# Reading a Minibinder Interface on the Flagellar FliJ Protein

The target is the flagellar FliJ protein from Comamonadaceae, possibly one domain of it.

Target sequence: MNTTSTKAPAPTRDVDVRGFVYALEPVRQRQQWRMDKLMASLARAQQALAETQARMNEVQAMHDEQASKAGQALVQRMDPGAHRAALGFLTHLRDQWRALDAKRKEQLADRDQLRKDCMALQLRLDGMTQHKEDALTQYADEVRQRNSNEQDRDWLARSAGARGRNVGPSQ

Starting minibinder, 75 residues: NEIAEELKRIEAEIRELKKVIKELKKQLKRVGKDPDNPDKRRILKQLLDFFKDILEEFKEEKKELIRRRRRDRRD

The predicted pose of the binder on its target:
Amino acid sequence: MNTTSTKAPAPTRDVDVRGFVYALEPVRQRQQWRMDKLMASLARAQQALAETQARMNEVQAMHDEQASKAGQALVQRMDPGAHRAALGFLTHLRDQWRALDAKRKEQLADRDQLRKDCMALQLRLDGMTQHKEDALTQYADEVRQRNSNEQDRDWLARSAGARGRNVGPSQ
Amino acid sequence: NEIAEELKRIEAEIRELKKVIKELKKQLKRVGKDPDNPDKRRILKQLLDFFKDILEEFKEEKKELIRRRRRDRRD
Repeated sequence: MNTTSTKAPAPTRDVDVRGFVYALEPVRQRQQWRMDKLMASLARAQQALAETQARMNEVQAMHDEQASKAGQALVQRMDPGAHRAALGFLTHLRDQWRALDAKRKEQLADRDQLRKDCMALQLRLDGMTQHKEDALTQYADEVRQRNSNEQDRDWLARSAGARGRNVGPSQ
Repeated sequence: NEIAEELKRIEAEIRELKKVIKELKKQLKRVGKDPDNPDKRRILKQLLDFFKDILEEFKEEKKELIRRRRRDRRD
């Protein structure tokens, strides 16, 4: 017998649960709204990090290209003033890359903190969802009990009327 | 008027949270002496911790609403 790892089937299929009110639904909805806002902040942080990394890649590519050109210019005995300017530009690109790398490290820390916050809030939401499902199951059991009690009362009322027949068992 | 309505909502939510926390504490006591159900004990403890954290957040929100109400009454 293969049992899937999914939750048990919804125990409310056989009863009317339209009267169910989860006492903490305003609390749950507020936490869901907080989660939506937090996920939007995480998405913005991820985008900012991607933009910084893309810019760092561009600066690295410019640096590598200029370094190759400067090496070729030295072999070809180009003008000393042009060579000095080329080396100054390489220094500028290196400094720019270092500034972007410092920004990237800050962005990583921010993104990592937002991930932790999302995970913690998701655990809260999962716990509240489980609590709501347990409350719904309990409500459904109360409805079933009320329906059964009504059926028993109806049976007793019919049986009380039938007793007035004064009938022994006969087919 | 809006602040008064928000105070009534947060106070009702705090009351419901306290009821749920009290019930979870009772359930945890009953389960905590049953070695056959360690997963249920862990789940109840997690739920209890979640609702306690939320309760403290709502208490802080209520304090802020009270501060806002005091400012509005001075106007």

No laboratory measurements were made: the structures and the binding outcomes below are all computational predictions.

## The middle of helix 2: Ile54 and Phe51

Round 1 made one edit to the starting design, the first baseline: Ile54→Ser, on the binder's second helix. Predicted affinity was far lower, and the baseline stayed. In the baseline, Ile54 lay against the target's Val27 and the carbon chain of its Arg124. The model could not place the Ser variant with confidence, so its new contacts cannot be read. A likely reason for the drop is that Ser is small and polar, and offers little to a greasy neighbor such as Val27.

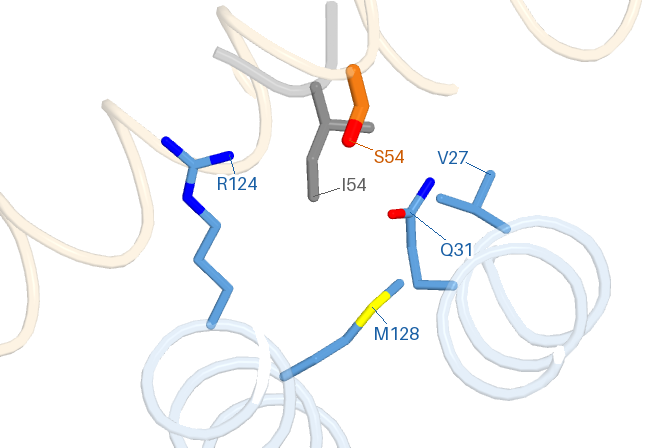
Ile54→Ser near the target's Val27, Gln31, Arg124 and Met128, with the old side chain in gray, the new one in orange and the target's residues in blue. Dashes in these pictures mark polar contacts in a single prediction; only those that persist from model to model count as bonds in the text.

Round 2 combined three edits, Glu13→Arg/Glu16→Asp/Phe51→His. The set was predicted to be harmful, and the baseline was kept. Glu13, on helix 1, had touched the target's Pro26 and Val27 and formed a salt bridge with its Arg30. Glu16 had made only marginal contact with the target's Ala23 and Leu24. Phe51, on helix 2, had sat among the target's Leu24, Met128 and His131. The variant had no trustworthy placement. Arg at position 13 would put a positive charge where a negative one had faced the target's Arg30, which may have hurt, but the three edits cannot be separated.

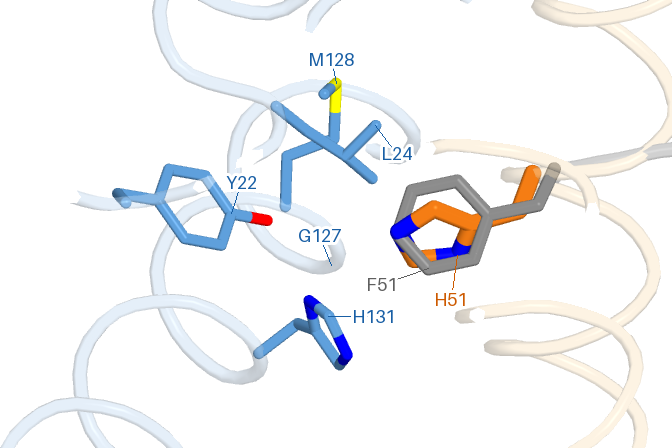
Phe51→His, laid onto the earlier design's pose, near the target's Tyr22, Leu24, Gly127, Met128 and His131.

Round 3 made the edit Phe51→Tyr alone. By the model, this variant was less likely to bind, so the starting design remained the baseline. The two side chains are nearly the same size and both aromatic, but Tyr carries a polar hydroxyl group. Phe51 had rested on the target's Leu24, Met128 and His131, and the hydroxyl was probably unwelcome in that mostly nonpolar company. No reliable pose was available to show where it went.

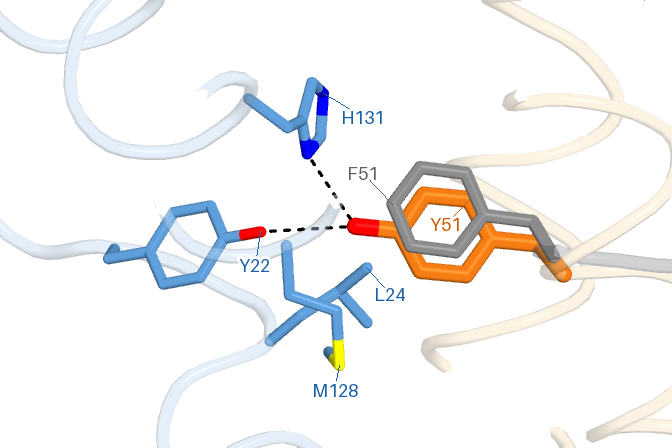
Phe51→Tyr near the target's Tyr22, Leu24, Met128 and His131.

Round 4 tried Phe51→Met at the same place. It too was predicted to be damaging, and was not carried forward. Met is nonpolar, so polarity cannot be the explanation here. What it lacks is the flat aromatic ring that Phe51 had set against the target's Leu24, Met128 and His131, and that loss may account for the result. Again the model was unsure how the variant would sit.

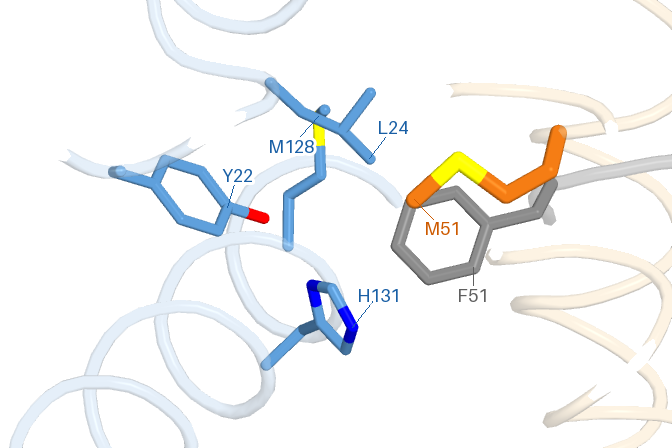
Phe51→Met near the target's Tyr22, Leu24, Met128 and His131.

Round 5 brought together Leu47→Gln/Phe51→Tyr/Glu61→Trp, all on helix 2. Predicted affinity fell far below that of the baseline, which was retained. Leu47 had packed against the target's Gly127, and Glu61 had formed a salt bridge with its Arg30; Phe51 had its usual three partners. The edits put a polar group in place of a nonpolar one at 47 and removed a negative charge at 61. Either could have added to the harm seen with Phe51→Tyr alone, but this combination does not say which did, and the model gave no dependable placement.

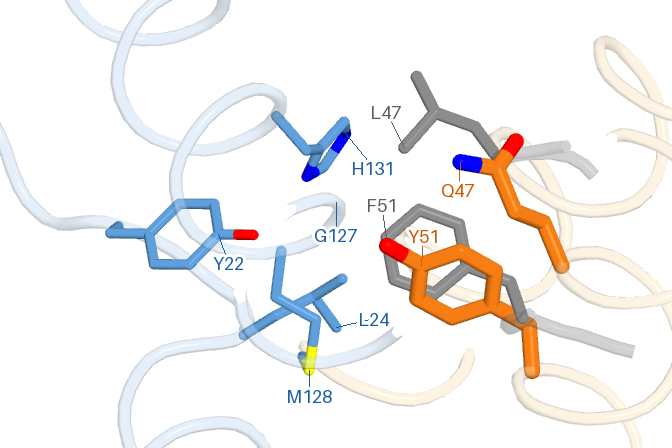
Phe51→Tyr and Leu47→Gln near the target's Tyr22, Leu24, Gly127, Met128 and His131.

## The start of helix 2, and across to helix 1

Round 6 changed a single residue near the start of helix 2, Gln46→Arg. The edit was predicted to be advantageous, and the variant became the new baseline. Neither Gln46 nor Arg46 held a steady contact with the target. Elsewhere, the binder's Leu47 gained contact with the target's His131, while the binder's Arg9 came near the target's Arg30, a pairing of like charges that should not help by itself. The contacts therefore give no clear reason for the gain.

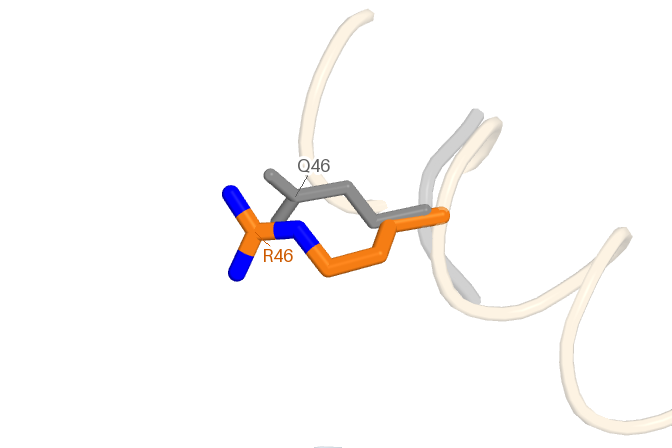
Gln46→Arg, with no target residue close enough to be drawn.

Round 7 edited that baseline at three contact positions, Glu13→Gln/Phe50→Ala/Ile54→Lys. The combination was predicted to be strongly harmful, and the Arg46 design stayed in place. Glu13 had touched the target's Val27 and paired with its Arg30. Phe50 had covered the target's Leu123, Arg124 and Gly127, and Ile54 had met its Val27, Gln31 and Arg124. The edits together removed a negative charge, an aromatic ring and a nonpolar side chain, and Lys54 brought a positive charge toward the target's Arg124. Any of these might have contributed; with no confident placement, the share of each is unknown.

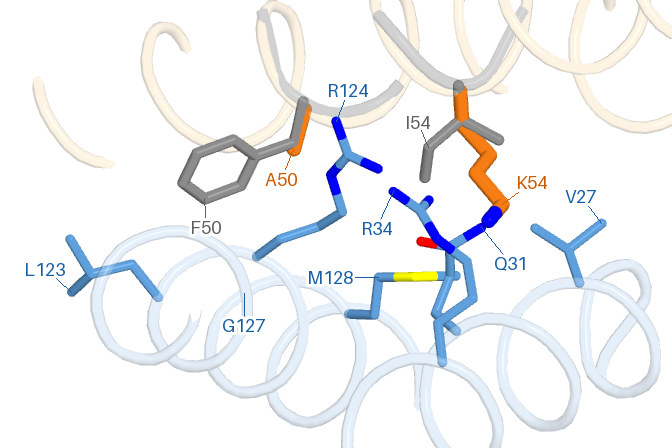
Ile54→Lys and Phe50→Ala, laid onto the earlier design's pose, near the target's Val27, Gln31, Arg34, Leu123, Arg124, Gly127 and Met128.

Round 8 made a small edit on helix 1, Val20→Ile. By the model, the variant was much less likely to bind, and the baseline did not change. Val20 had packed against the target's Leu24 and His131. Ile is just as nonpolar and only one carbon larger, so crowding is a possible cause, but the variant's placement was too uncertain to confirm it.

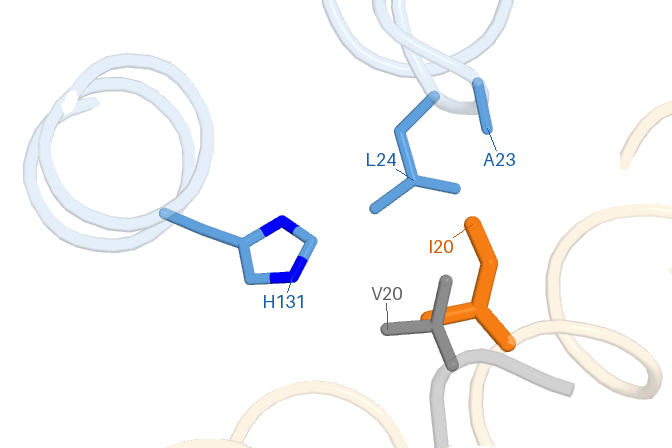
Val20→Ile near the target's Ala23, Leu24 and His131.

## Phe51 and its neighbor Asp53

Round 9 returned to helix 2 with Phe51→Trp. Predicted affinity was far lower, and the edit was dropped. Trp keeps the aromatic character that Met lacked, but it is bulkier than Phe. The space beside the target's Leu24, Met128 and His131 may be too tight for it, though the model settled on no clear pose.

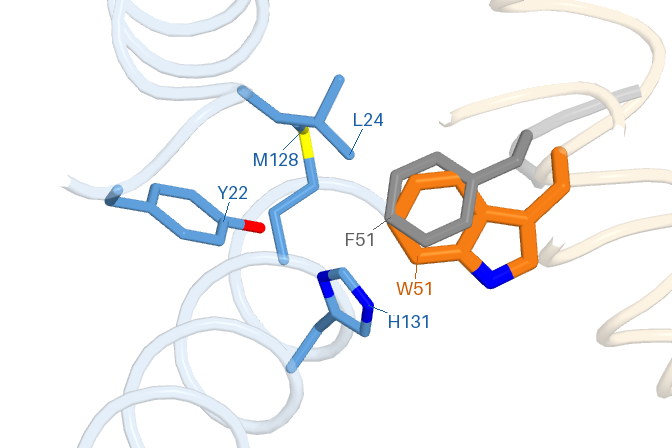
Phe51→Trp near the target's Tyr22, Leu24, Met128 and His131.

Round 10 made the edit Asp53→Ala. It was predicted to be severely damaging, and the baseline held. Asp53 had only grazed the target's Arg124, so the size of the drop is more than its contacts would suggest. Ala does remove a negative charge near a positive one, which is a plausible part of the reason. The variant could not be placed reliably.

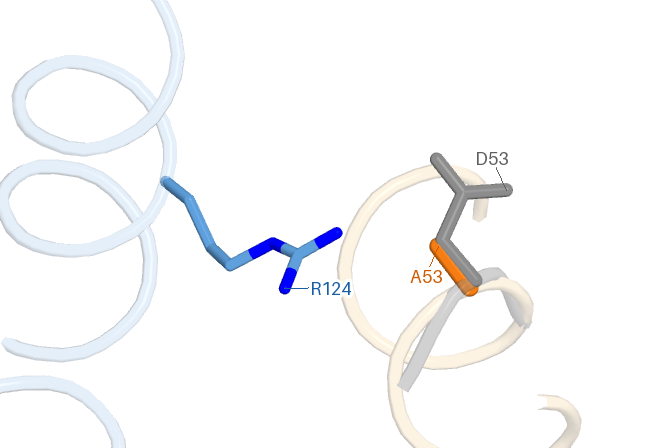
Asp53→Ala, laid onto the earlier design's pose, near the target's Arg124.

Round 11 changed the same residue differently, Asp53→Glu. Predicted affinity was higher, and this variant became the baseline. Glu keeps the negative charge of Asp on a side chain one carbon longer. That extra reach probably explains why the slight contact with the target's Arg124 became a salt bridge. The binder's Leu17, on helix 1, also gained contact with the target's Val27.

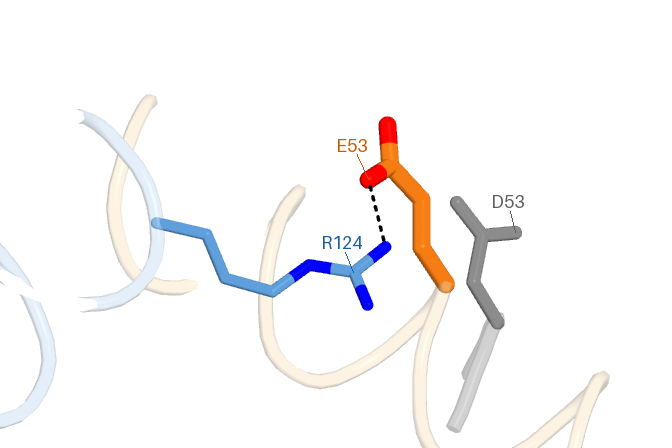
Asp53→Glu near the target's Arg124.

## The Phe50 and Phe51 pair

Round 12 applied Glu16→Asn/Phe50→Leu/Phe51→His to the Glu53 design. The set was much less likely to bind, by the model, and the baseline stood. Phe50 had been in contact with the target's Leu123 and Arg124, Phe51 with its Leu24, Met128 and His131, and Glu16 only faintly with its Ala23 and Leu24. Both aromatic side chains changed at once, and His is more polar than Phe, which may have weakened the nonpolar contact. The effect of Leu50 cannot be isolated, and no firm pose emerged.

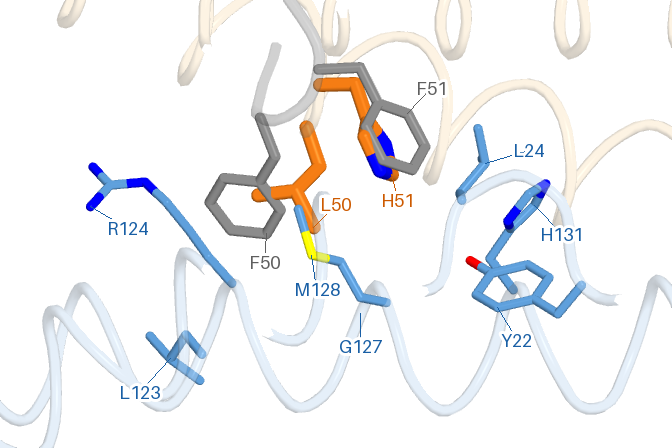
Phe50→Leu and Phe51→His near the target's Tyr22, Leu24, Leu123, Arg124, Gly127, Met128 and His131.

## Charged positions around the target's arginines

Round 13 made the edit Arg9→Met on helix 1. It was predicted to be very harmful, and Arg9 was kept. This is a surprise on paper: Arg9 sat near the target's Arg30, where two positive charges should repel, and Met9 removed that clash while still lightly touching Arg30. The contacts do not explain the loss.

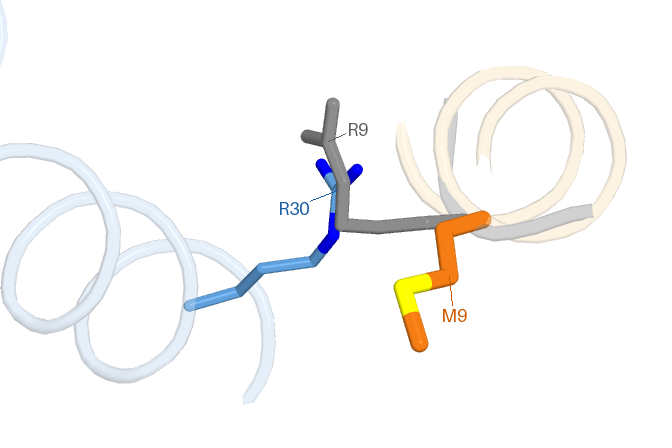
Arg9→Met, with the old binder laid onto the new pose, near the target's Arg30.

Round 14 shortened an acidic side chain on helix 2, Glu57→Asp. Predicted affinity was far lower, and the baseline was unchanged. Glu57 had formed salt bridges with both the target's Arg34 and its Arg124; Asp57 kept no steady contact with the target. Asp has the same charge but is one carbon shorter, so it probably could not reach. The binder's Glu53 also lost its salt bridge with the target's Arg124, and Phe50 lost its contact with Leu123.

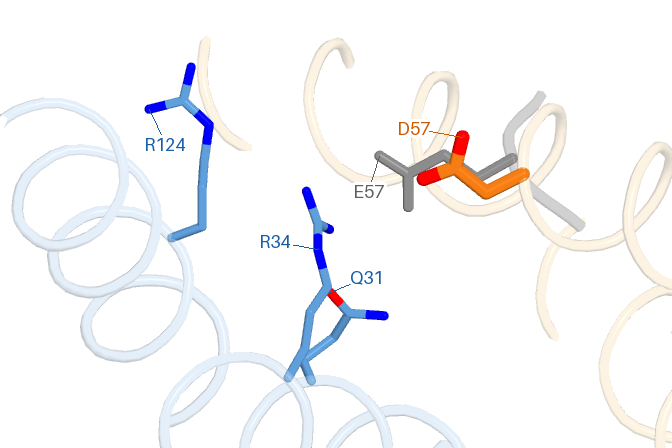
Glu57→Asp near the target's Gln31, Arg34 and Arg124.

## Helix 2 from Ile43 to Glu64

Round 15 combined Ile43→Lys/Phe50→Met/Glu64→Asn. The set was predicted to be helpful, and it became the baseline. Positions 43 and 64 had no steady contact with the target before or after. At position 50, Phe had touched the target's Leu123 and Arg124, whereas Met touched its Arg124, Gly127 and Met128. Met's flexible, nonpolar side chain may suit that surface, but the gain belongs to the three edits jointly. One contact was lost, between the binder's Ile54 and the target's Gln31.

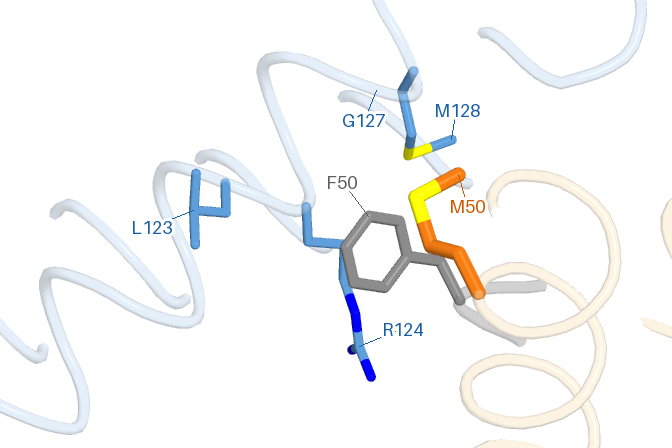
Phe50→Met near the target's Leu123, Arg124, Gly127 and Met128.

## The best design

The round 15 variant is the overall best, with predicted affinity far higher than the starting design's. It carries Ile43→Lys, Gln46→Arg, Phe50→Met, Asp53→Glu and Glu64→Asn.

Final minibinder: NEIAEELKRIEAEIRELKKVIKELKKQLKRVGKDPDNPDKRRKLKRLLDMFKEILEEFKEEKKNLIRRRRRDRRD

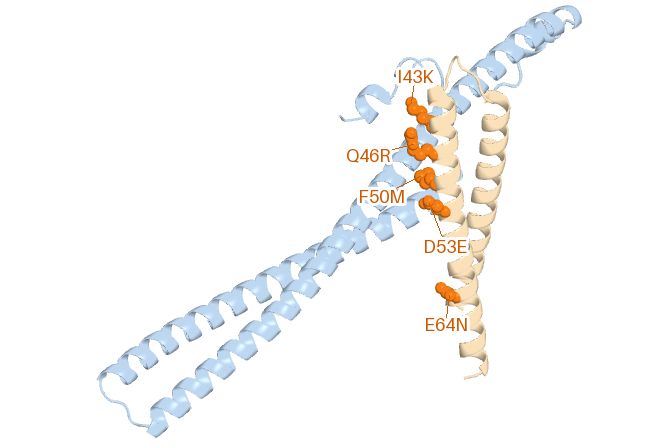
The whole final complex, with the target in pale blue, the binder in pale orange and the side chains that differ from the start as orange spheres.

## What this target wants from a binder

The predictions favor a nonpolar strip flanked by acidic side chains. In the strip, position 51 is the most thoroughly tested: Phe was favored over Tyr, Met and Trp, each tried alone, so an aromatic ring of just that size seems to suit the target's Leu24, Met128 and His131. Val20 was favored over the slightly larger Ile, and Ile54 over Ser. Met50 is promising but was only tested alongside other edits. Leu17 and Phe58 also make nonpolar contacts in the final model, though neither was varied.

The target's Arg30, Arg34 and Arg124 call for negative charge at the right reach. Glu was favored over Asp at both 53 and 57, and over neither charge nor length at 53, where Ala did badly. Glu13 pairs with Arg30, and its replacements appeared only in losing combinations, so its own worth is likely but unproven.

What to avoid, by these predictions, is polar or oversized replacements in the nonpolar strip and shortened acids facing the arginines. Some caution is also due away from the obvious contacts: Arg46 helped without touching the target, and losing Arg9 hurt despite its awkward position, both for reasons the contacts leave open.